Q: A lone tryptophan sits among the strands and loops of the site on this target, a DUF5348 domain-containing protein from Bacillus. The binder is a nanobody.

The target sequence is: MKKEMKVEVTEDFSIYDHTGKVLLQEFREGEQYDVKLNDDTWEFICGETVAAEYDQFGKLTVHDCFKVIQ

The starting nanobody is: QVQLVESGGGSVQAGGSLRLSCAASGTTLSRYVVGWFRQAPGKEREGVAALRSSRGTTYYADSVKGRFTVSLDNAKNTVYLQMNSLKPEDTALYYCAARRPLANYYFVPQNYDYWGQGTQVTVSA

Backbone model:
Amino acid sequence: MKKEMKVEVTEDFSIYDHTGKVLLQEFREGEQYDVKLNDDTWEFICGETVAAEYDQFGKLTVHDCFKVIQ
Amino acid sequence: QVQLVESGGGSVQAGGSLRLSCAASGTTLSRYVVGWFRQAPGKEREGVAALRSSRGTTYYADSVKGRFTVSLDNAKNTVYLQMNSLKPEDTALYYCAARRPLANYYFVPQNYDYWGQGTQVTVSA
């Protein structure tokens, strides 16, 4: 089971706060992040979003705006 | 690439039930957070329910808790919104939306990438 990876953003997207008016985080295509598995949630958290996660069957799913590069 | 198509809207008397469907193509909804939103005339779009499909975790607005249930059928790649005990104030255009998993902020429309066309729900007194 992978516990760490490097991911790259594959398209631009943004995360807004509960009001929809405050930009909390902006991801730009080509940005790279080192992410670690959260043992409680089985997610690779990347700031305000999740880059990848293990599903209820133990399969690793990488989300569409990210790709694994290491 | 990702397309969402809602169905199941219609007219019903207060106290009645409807089940909305959101069928997806171009991806599998099990990789997404799926949100249901609604918009009544002259009002802002508001979050109603959300499903974190990978975990089966659900979230509801206080105004619909105990009356609405969101669920996923993986085999059909379809998310449902079961609406029971409907009230006139539930009248709105209902949308499904999908987003890569979020850590928070499930009821913020600006955080969703893909949207359906909407399906009308009308509840008569």

Where does it stand?

A: It has no reliably predicted position on the target. All structures and outcomes here are computed rather than measured, so they may be mistaken. Residues are numbered sequentially along each chain, not by an antibody scheme. Each design is compared with the parent sequence, meaning the best one so far.

Q: What comes of R100K and N111H, both in the nanobody's CDR3?

A: The design ranks about the same, and neither mutation is kept. Lysine preserves arginine's positive charge, while histidine replaces an amide with a ring. With no dependable pose before or after, there are no contacts to compare.

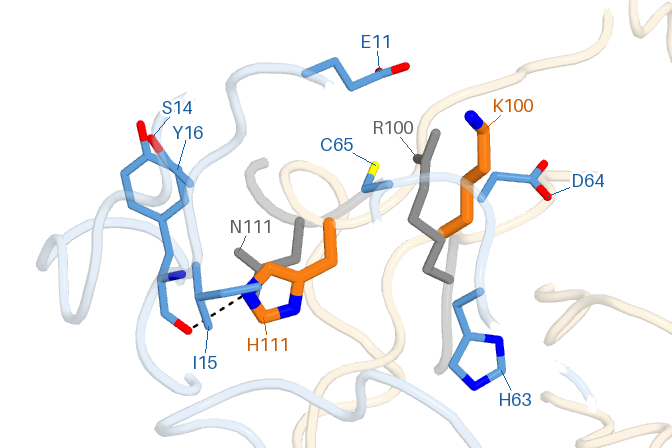
R100K and N111H near target Tyr16, His63 and Asp64, with old side chains in gray, new ones in orange and target residues in blue. Only one of the repeated predictions is pictured each time, with dashes for its possible hydrogen bonds; a bond that most other predictions lack is treated as absent in the text.

Q: And R100F, at that same CDR3 position?

A: It ranks far higher and becomes the parent sequence. The nanobody now takes a definite pose, with its Phe100 resting against target Val50, Val62 and His63. This largely nonpolar patch probably suits an uncharged ring better than the charged tip of arginine or lysine.

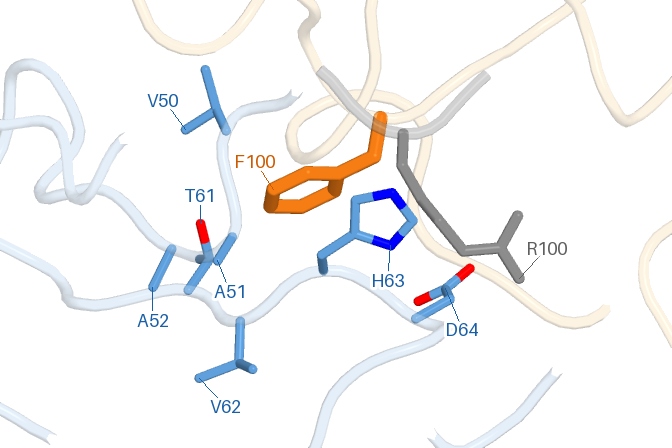
R100F with target Val50, Val62 and His63.

Q: How about Y32H in CDR1 together with S53D in CDR2?

A: That pair ranks lower and is dropped. Binder Tyr32 hydrogen-bonds to target Asp64, which histidine only grazes. Binder Asp53 gains a backbone hydrogen bond to target Gln56, which serine hardly reaches, while binder Arg99 loses its bond to target His63. The weakened Asp64 contact is a plausible cause, but the two mutations cannot be separated here.

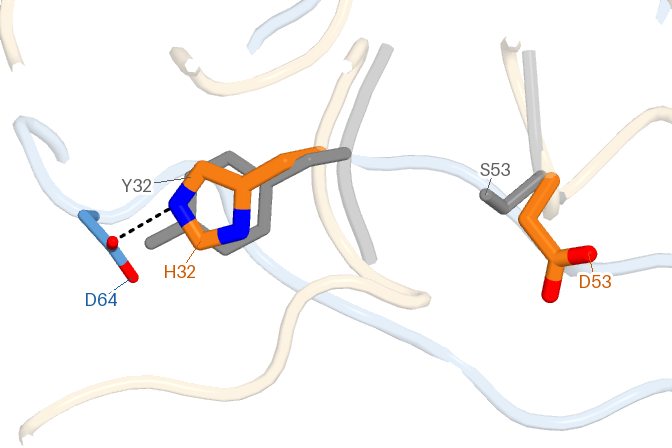
The Y32H and S53D design, shown with target Asp64.

Q: What does Y105G do in CDR3?

A: It is predicted to stabilize the complex, and it is carried forward. Binder Tyr105 lies against target Asp17, His18 and Leu24, whereas glycine makes no lasting contact, and binder Arg99 loses its bond to target His63 here too. These losses don't explain the gain. Glycine may let the loop settle more comfortably.

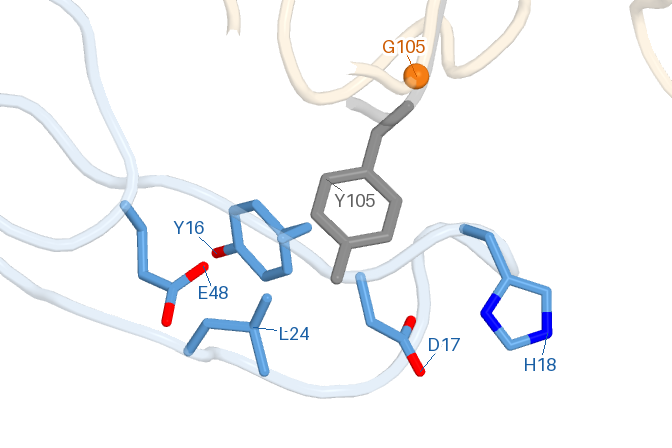
Y105G beside target Asp17, His18 and Leu24.

Q: How does S54Y fare in CDR2?

A: It ranks far worse. Binder Ser54 hydrogen-bonds to target Glu53, sits against Asp55 and pairs backbone to backbone with Gln56. With tyrosine, the nanobody's placement becomes uncertain, which suggests that this close approach leaves no room for a large ring.

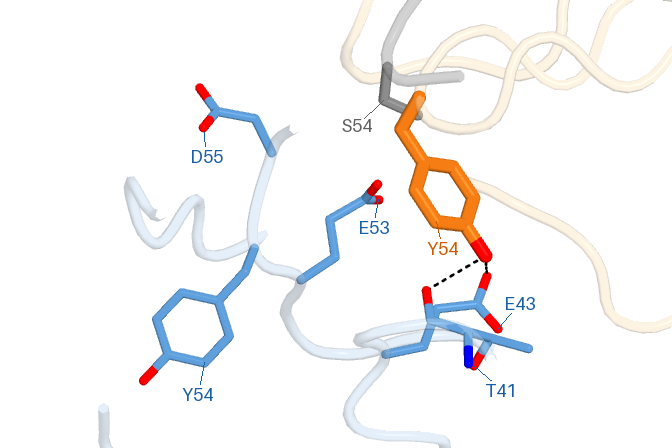
S54Y near target Glu53, Tyr54 and Asp55.

Q: And its neighbour, R55N?

A: This design ranks far below the parent sequence. Binder Arg55 forms a salt bridge with target Glu53 and hydrogen-bonds to the backbone of target Thr41 and Tyr54. Asparagine leaves no trustworthy pose, presumably because it has neither the charge nor the reach for that job.

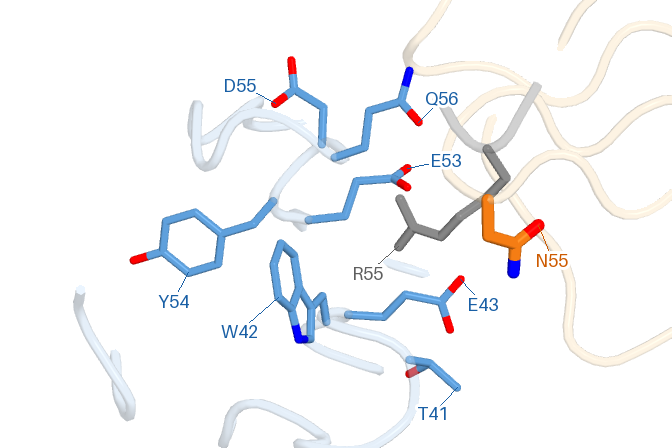
R55N with target Thr41, Glu53 and Tyr54.

Q: What about R52S, also in CDR2?

A: It is predicted to destabilize the complex greatly. Binder Arg52 makes salt bridges with target Glu43 and Glu53, and with serine no clear binding mode emerges. A short, neutral side chain seems a poor partner for two acids, so the arginine stays.

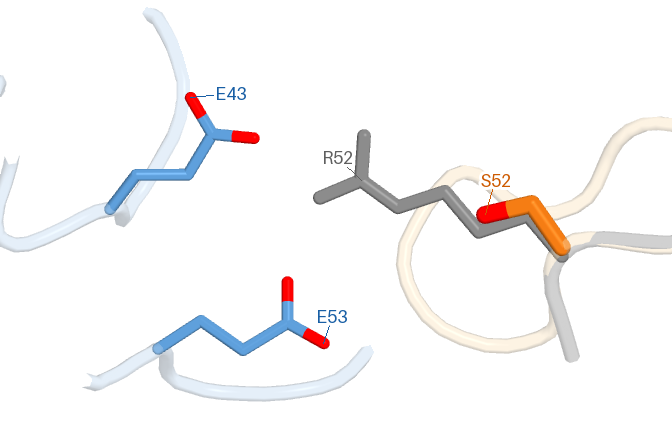
R52S overlaid on the parent's pose, with target Glu43 and Glu53.

Q: Back in CDR3, what is the effect of V108H?

A: The design ranks much lower. Binder Val108 nestles against target His18, while the histidine variant cannot be placed with confidence. A compact nonpolar group likely fits against that ring better than a larger, more polar one.

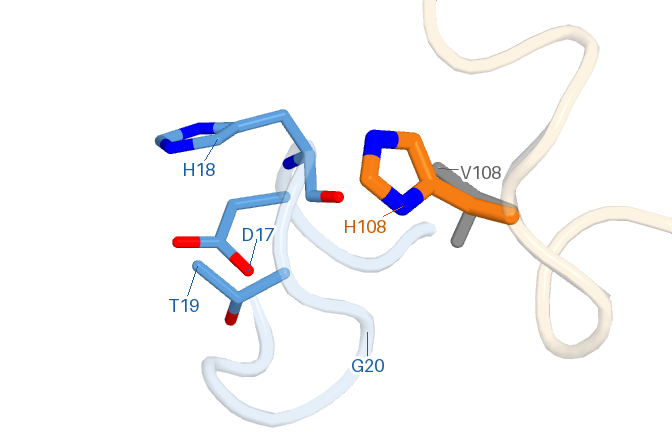
V108H overlaid on the parent's pose, beside target Asp17, His18 and Gly20.

Q: Where does Y114L, at the end of CDR3, come out?

A: About level with the parent sequence, which stays as it is. Binder Tyr114 hydrogen-bonds to target Asp64, and leucine has no persistent contact with the target. That particular bond therefore appears dispensable.

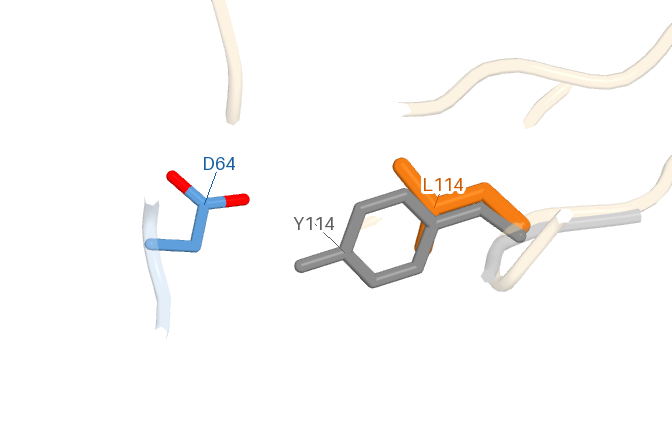
Y114L with target Asp64.

Q: What happens with Y32K in CDR1?

A: It ranks much worse. Binder Tyr32 both hydrogen-bonds to target Asp64 and leans against it, and with lysine the pose is no longer well defined. Lysine could in principle pair with aspartate, but charge seems no substitute for a hydroxyl held in place by a ring. The earlier design containing His32 fits that reading.

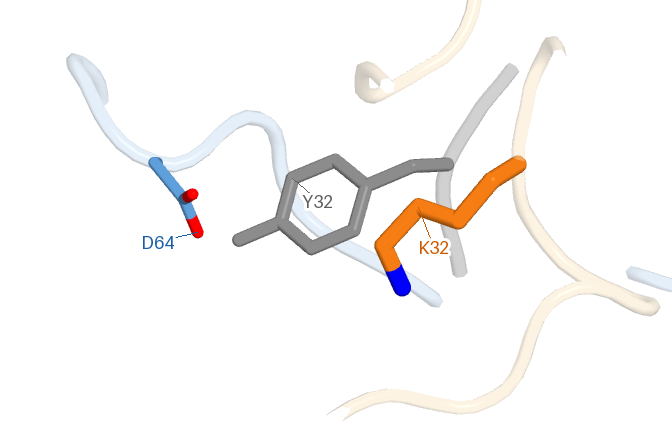
Y32K with target Asp64.

Q: Suppose CDR3 takes F100K and P101F together?

A: The pair is predicted to be strongly destabilizing. In the parent sequence, Phe100 contacts target Val50, Ala52, Glu53, Thr61, Val62 and His63, while Pro101 just brushes target Thr49, Val50 and Glu53. The variant has no settled pose. A phenylalanine one position along does not rescue it, though losing the rigid proline may do harm of its own.

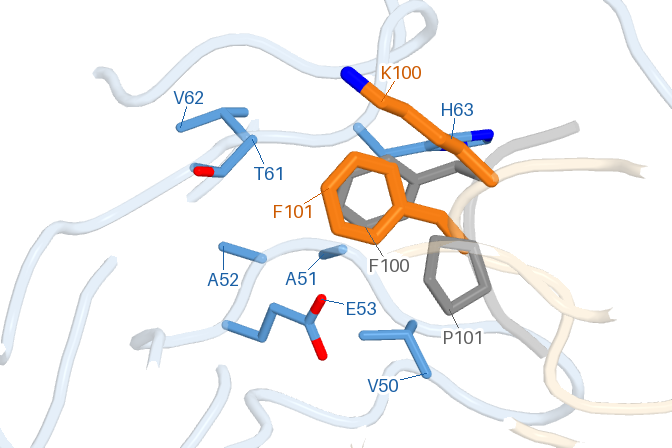
F100K and P101F near target Val50, Ala52, Val62 and His63.

Q: And Y114R in CDR3?

A: That one ranks far lower. The tyrosine's hydrogen bond to target Asp64 gives way to a glancing contact, and binder Leu102 loses its packing against target Thr49. Since leucine gives up the same bond at no evident cost, the trouble probably comes from arginine itself, perhaps through its length or charge disturbing the loop.

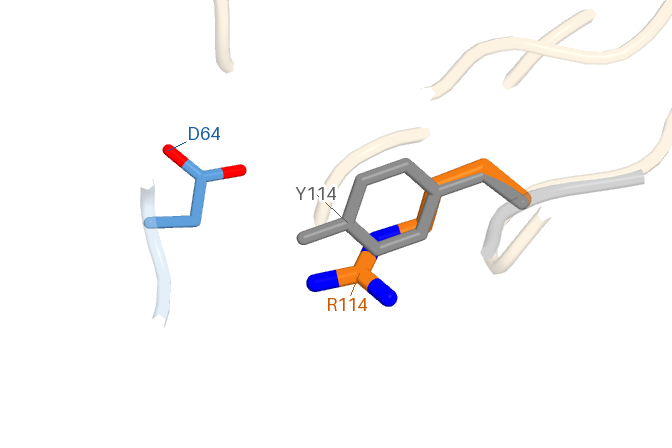
Y114R with target Asp64.

Q: What follows from S53A in CDR2 with A103L in CDR3?

A: The design ranks better, and both mutations join the parent sequence. Binder Ala103 scarcely reaches target Val50, whereas Leu103 fits against target Ile45, Glu48 and Thr49. Binder position 53 gives up a backbone hydrogen bond to target Gln56 and keeps no steady contact. Elsewhere, binder Gln110 gains a bond to the backbone of target Gly20, and binder Leu102 leaves target Thr49. The added nonpolar packing is an appealing explanation, but neither mutation is seen alone.

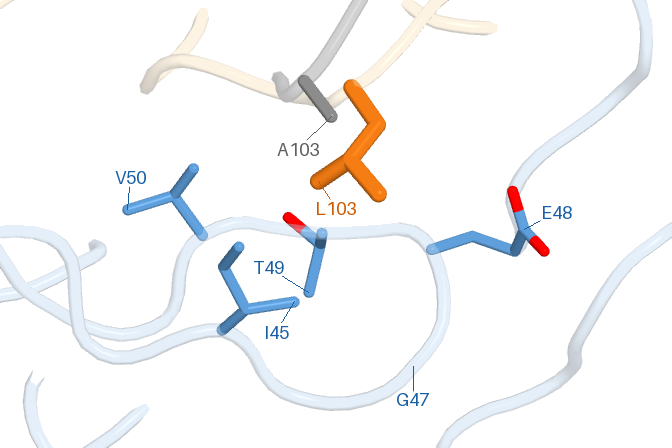
A103L beside target Ile45, Glu48 and Thr49.

Q: How does L103Y compare at that CDR3 position?

A: It ranks far worse. Of leucine's target partners, tyrosine keeps Ile45 but loses Glu48 and Thr49, and the bond from binder Gln110 to target Gly20 also disappears. A branched aliphatic side chain seems to match this surface better than a long, flat ring.

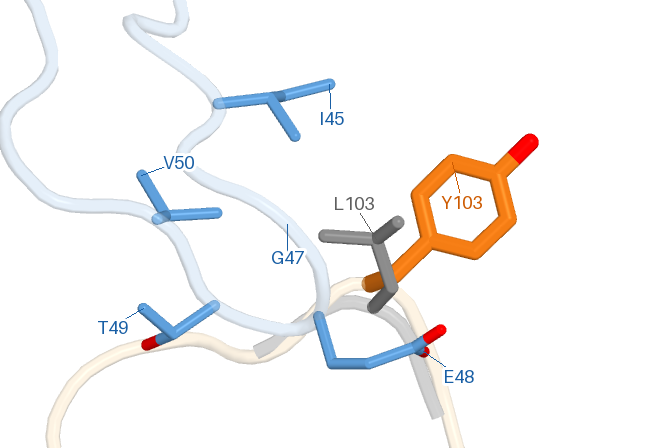
L103Y beside target Ile45, Glu48 and Thr49.

Q: What if F100R restores the starting residue in this newer background?

A: A large destabilization is predicted. Binder Phe100 lies across target Val50, Ala52, Thr61, Val62 and His63, and arginine leaves the nanobody without a reliable pose again. The other retained mutations apparently cannot make up for the ring.

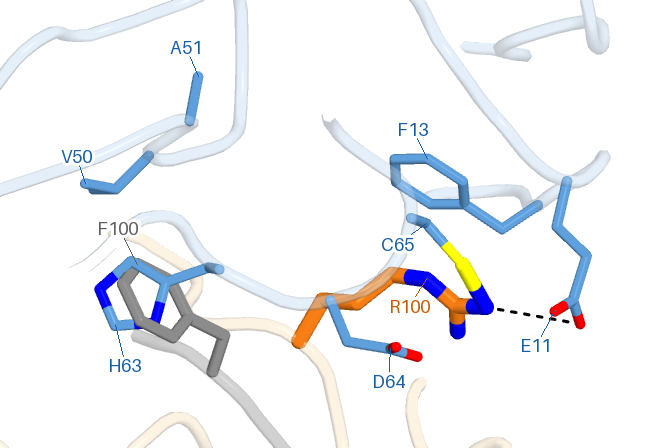
F100R near target Val50, His63 and Asp64.

Q: And F100R combined with L103I?

A: This also ranks far lower. Phe100's patch and Leu103's contacts with target Ile45, Glu48 and Thr49 give way to an uncertain placement. Because F100R alone is enough for that, the design says little about isoleucine.

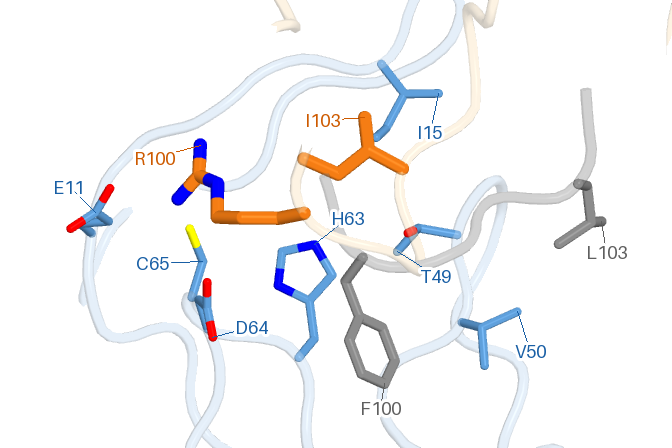
F100R and L103I with target Thr49, Val50 and His63.

Q: What about F100P with N111D, both in CDR3?

A: Together they rank much worse, and neither is kept. In the parent sequence, Phe100 covers its nonpolar patch, while Asn111 rests on target Tyr16 and hydrogen-bonds to its backbone. The variant has no convincing pose. Proline offers less surface and constrains the loop, and aspartate lacks asparagine's side-chain hydrogen-bond donor, so either could contribute.

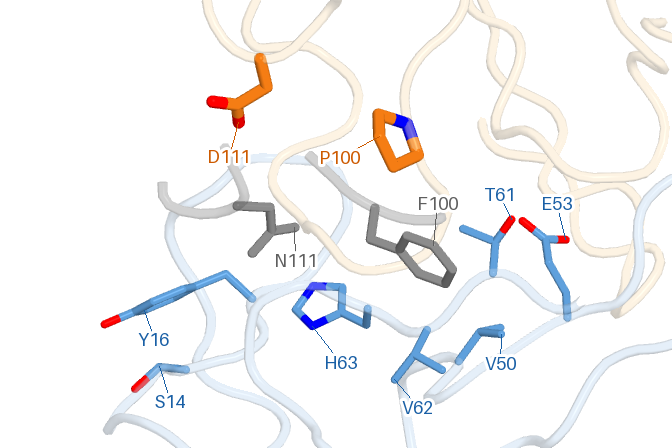
F100P and N111D with target Tyr16, Val50, Val62 and His63.

Q: Which design is best overall?

A: The one carrying S53A, R100F, A103L and Y105G. It ranks far above the start, and its interface is predicted with confidence.

Its sequence is: QVQLVESGGGSVQAGGSLRLSCAASGTTLSRYVVGWFRQAPGKEREGVAALRASRGTTYYADSVKGRFTVSLDNAKNTVYLQMNSLKPEDTALYYCAARFPLLNGYFVPQNYDYWGQGTQVTVSA

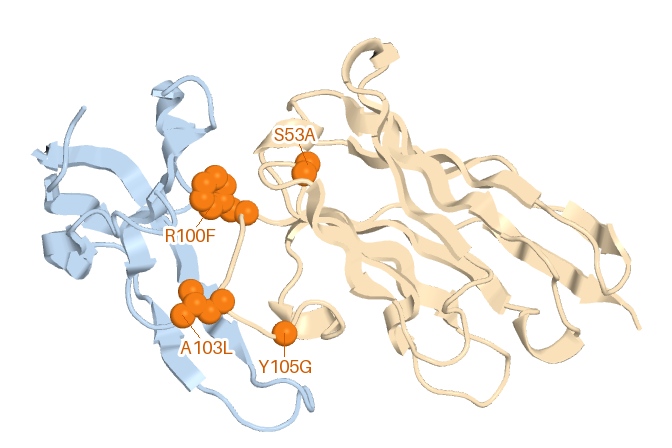
The whole final complex, with the target in pale blue, the binder in pale orange and the side chains that differ from the start as orange spheres.

Q: So what does this target want from a binder?

A: Above all, the predictions favor phenylalanine at binder position 100, against the target patch around Val50, Val62 and His63. Around it in CDR3 they favor leucine at 103 by target Ile45, valine at 108 by target His18, and glycine over tyrosine at 105.

In CDR2 they favor long, positive side chains and a small polar one. Binder Arg52 pairs with target Glu43 and Glu53, and binder Ser54 and Arg55 also converge on Glu53. In CDR1 they favor Tyr32 against target Asp64. Binder Arg31, Arg99, Pro101, Gln110 and Asn111 add modelled contacts, though none is varied alone.

The predictions weigh against a positive charge at binder position 100, bulky rings at 54, 103 or 108, and short neutral replacements for the CDR2 arginines. They also show that a nearby acid is not reason enough to add a positive charge: lysine at 32 and arginine at 114 both rank far lower than the tyrosines that hydrogen-bond to target Asp64.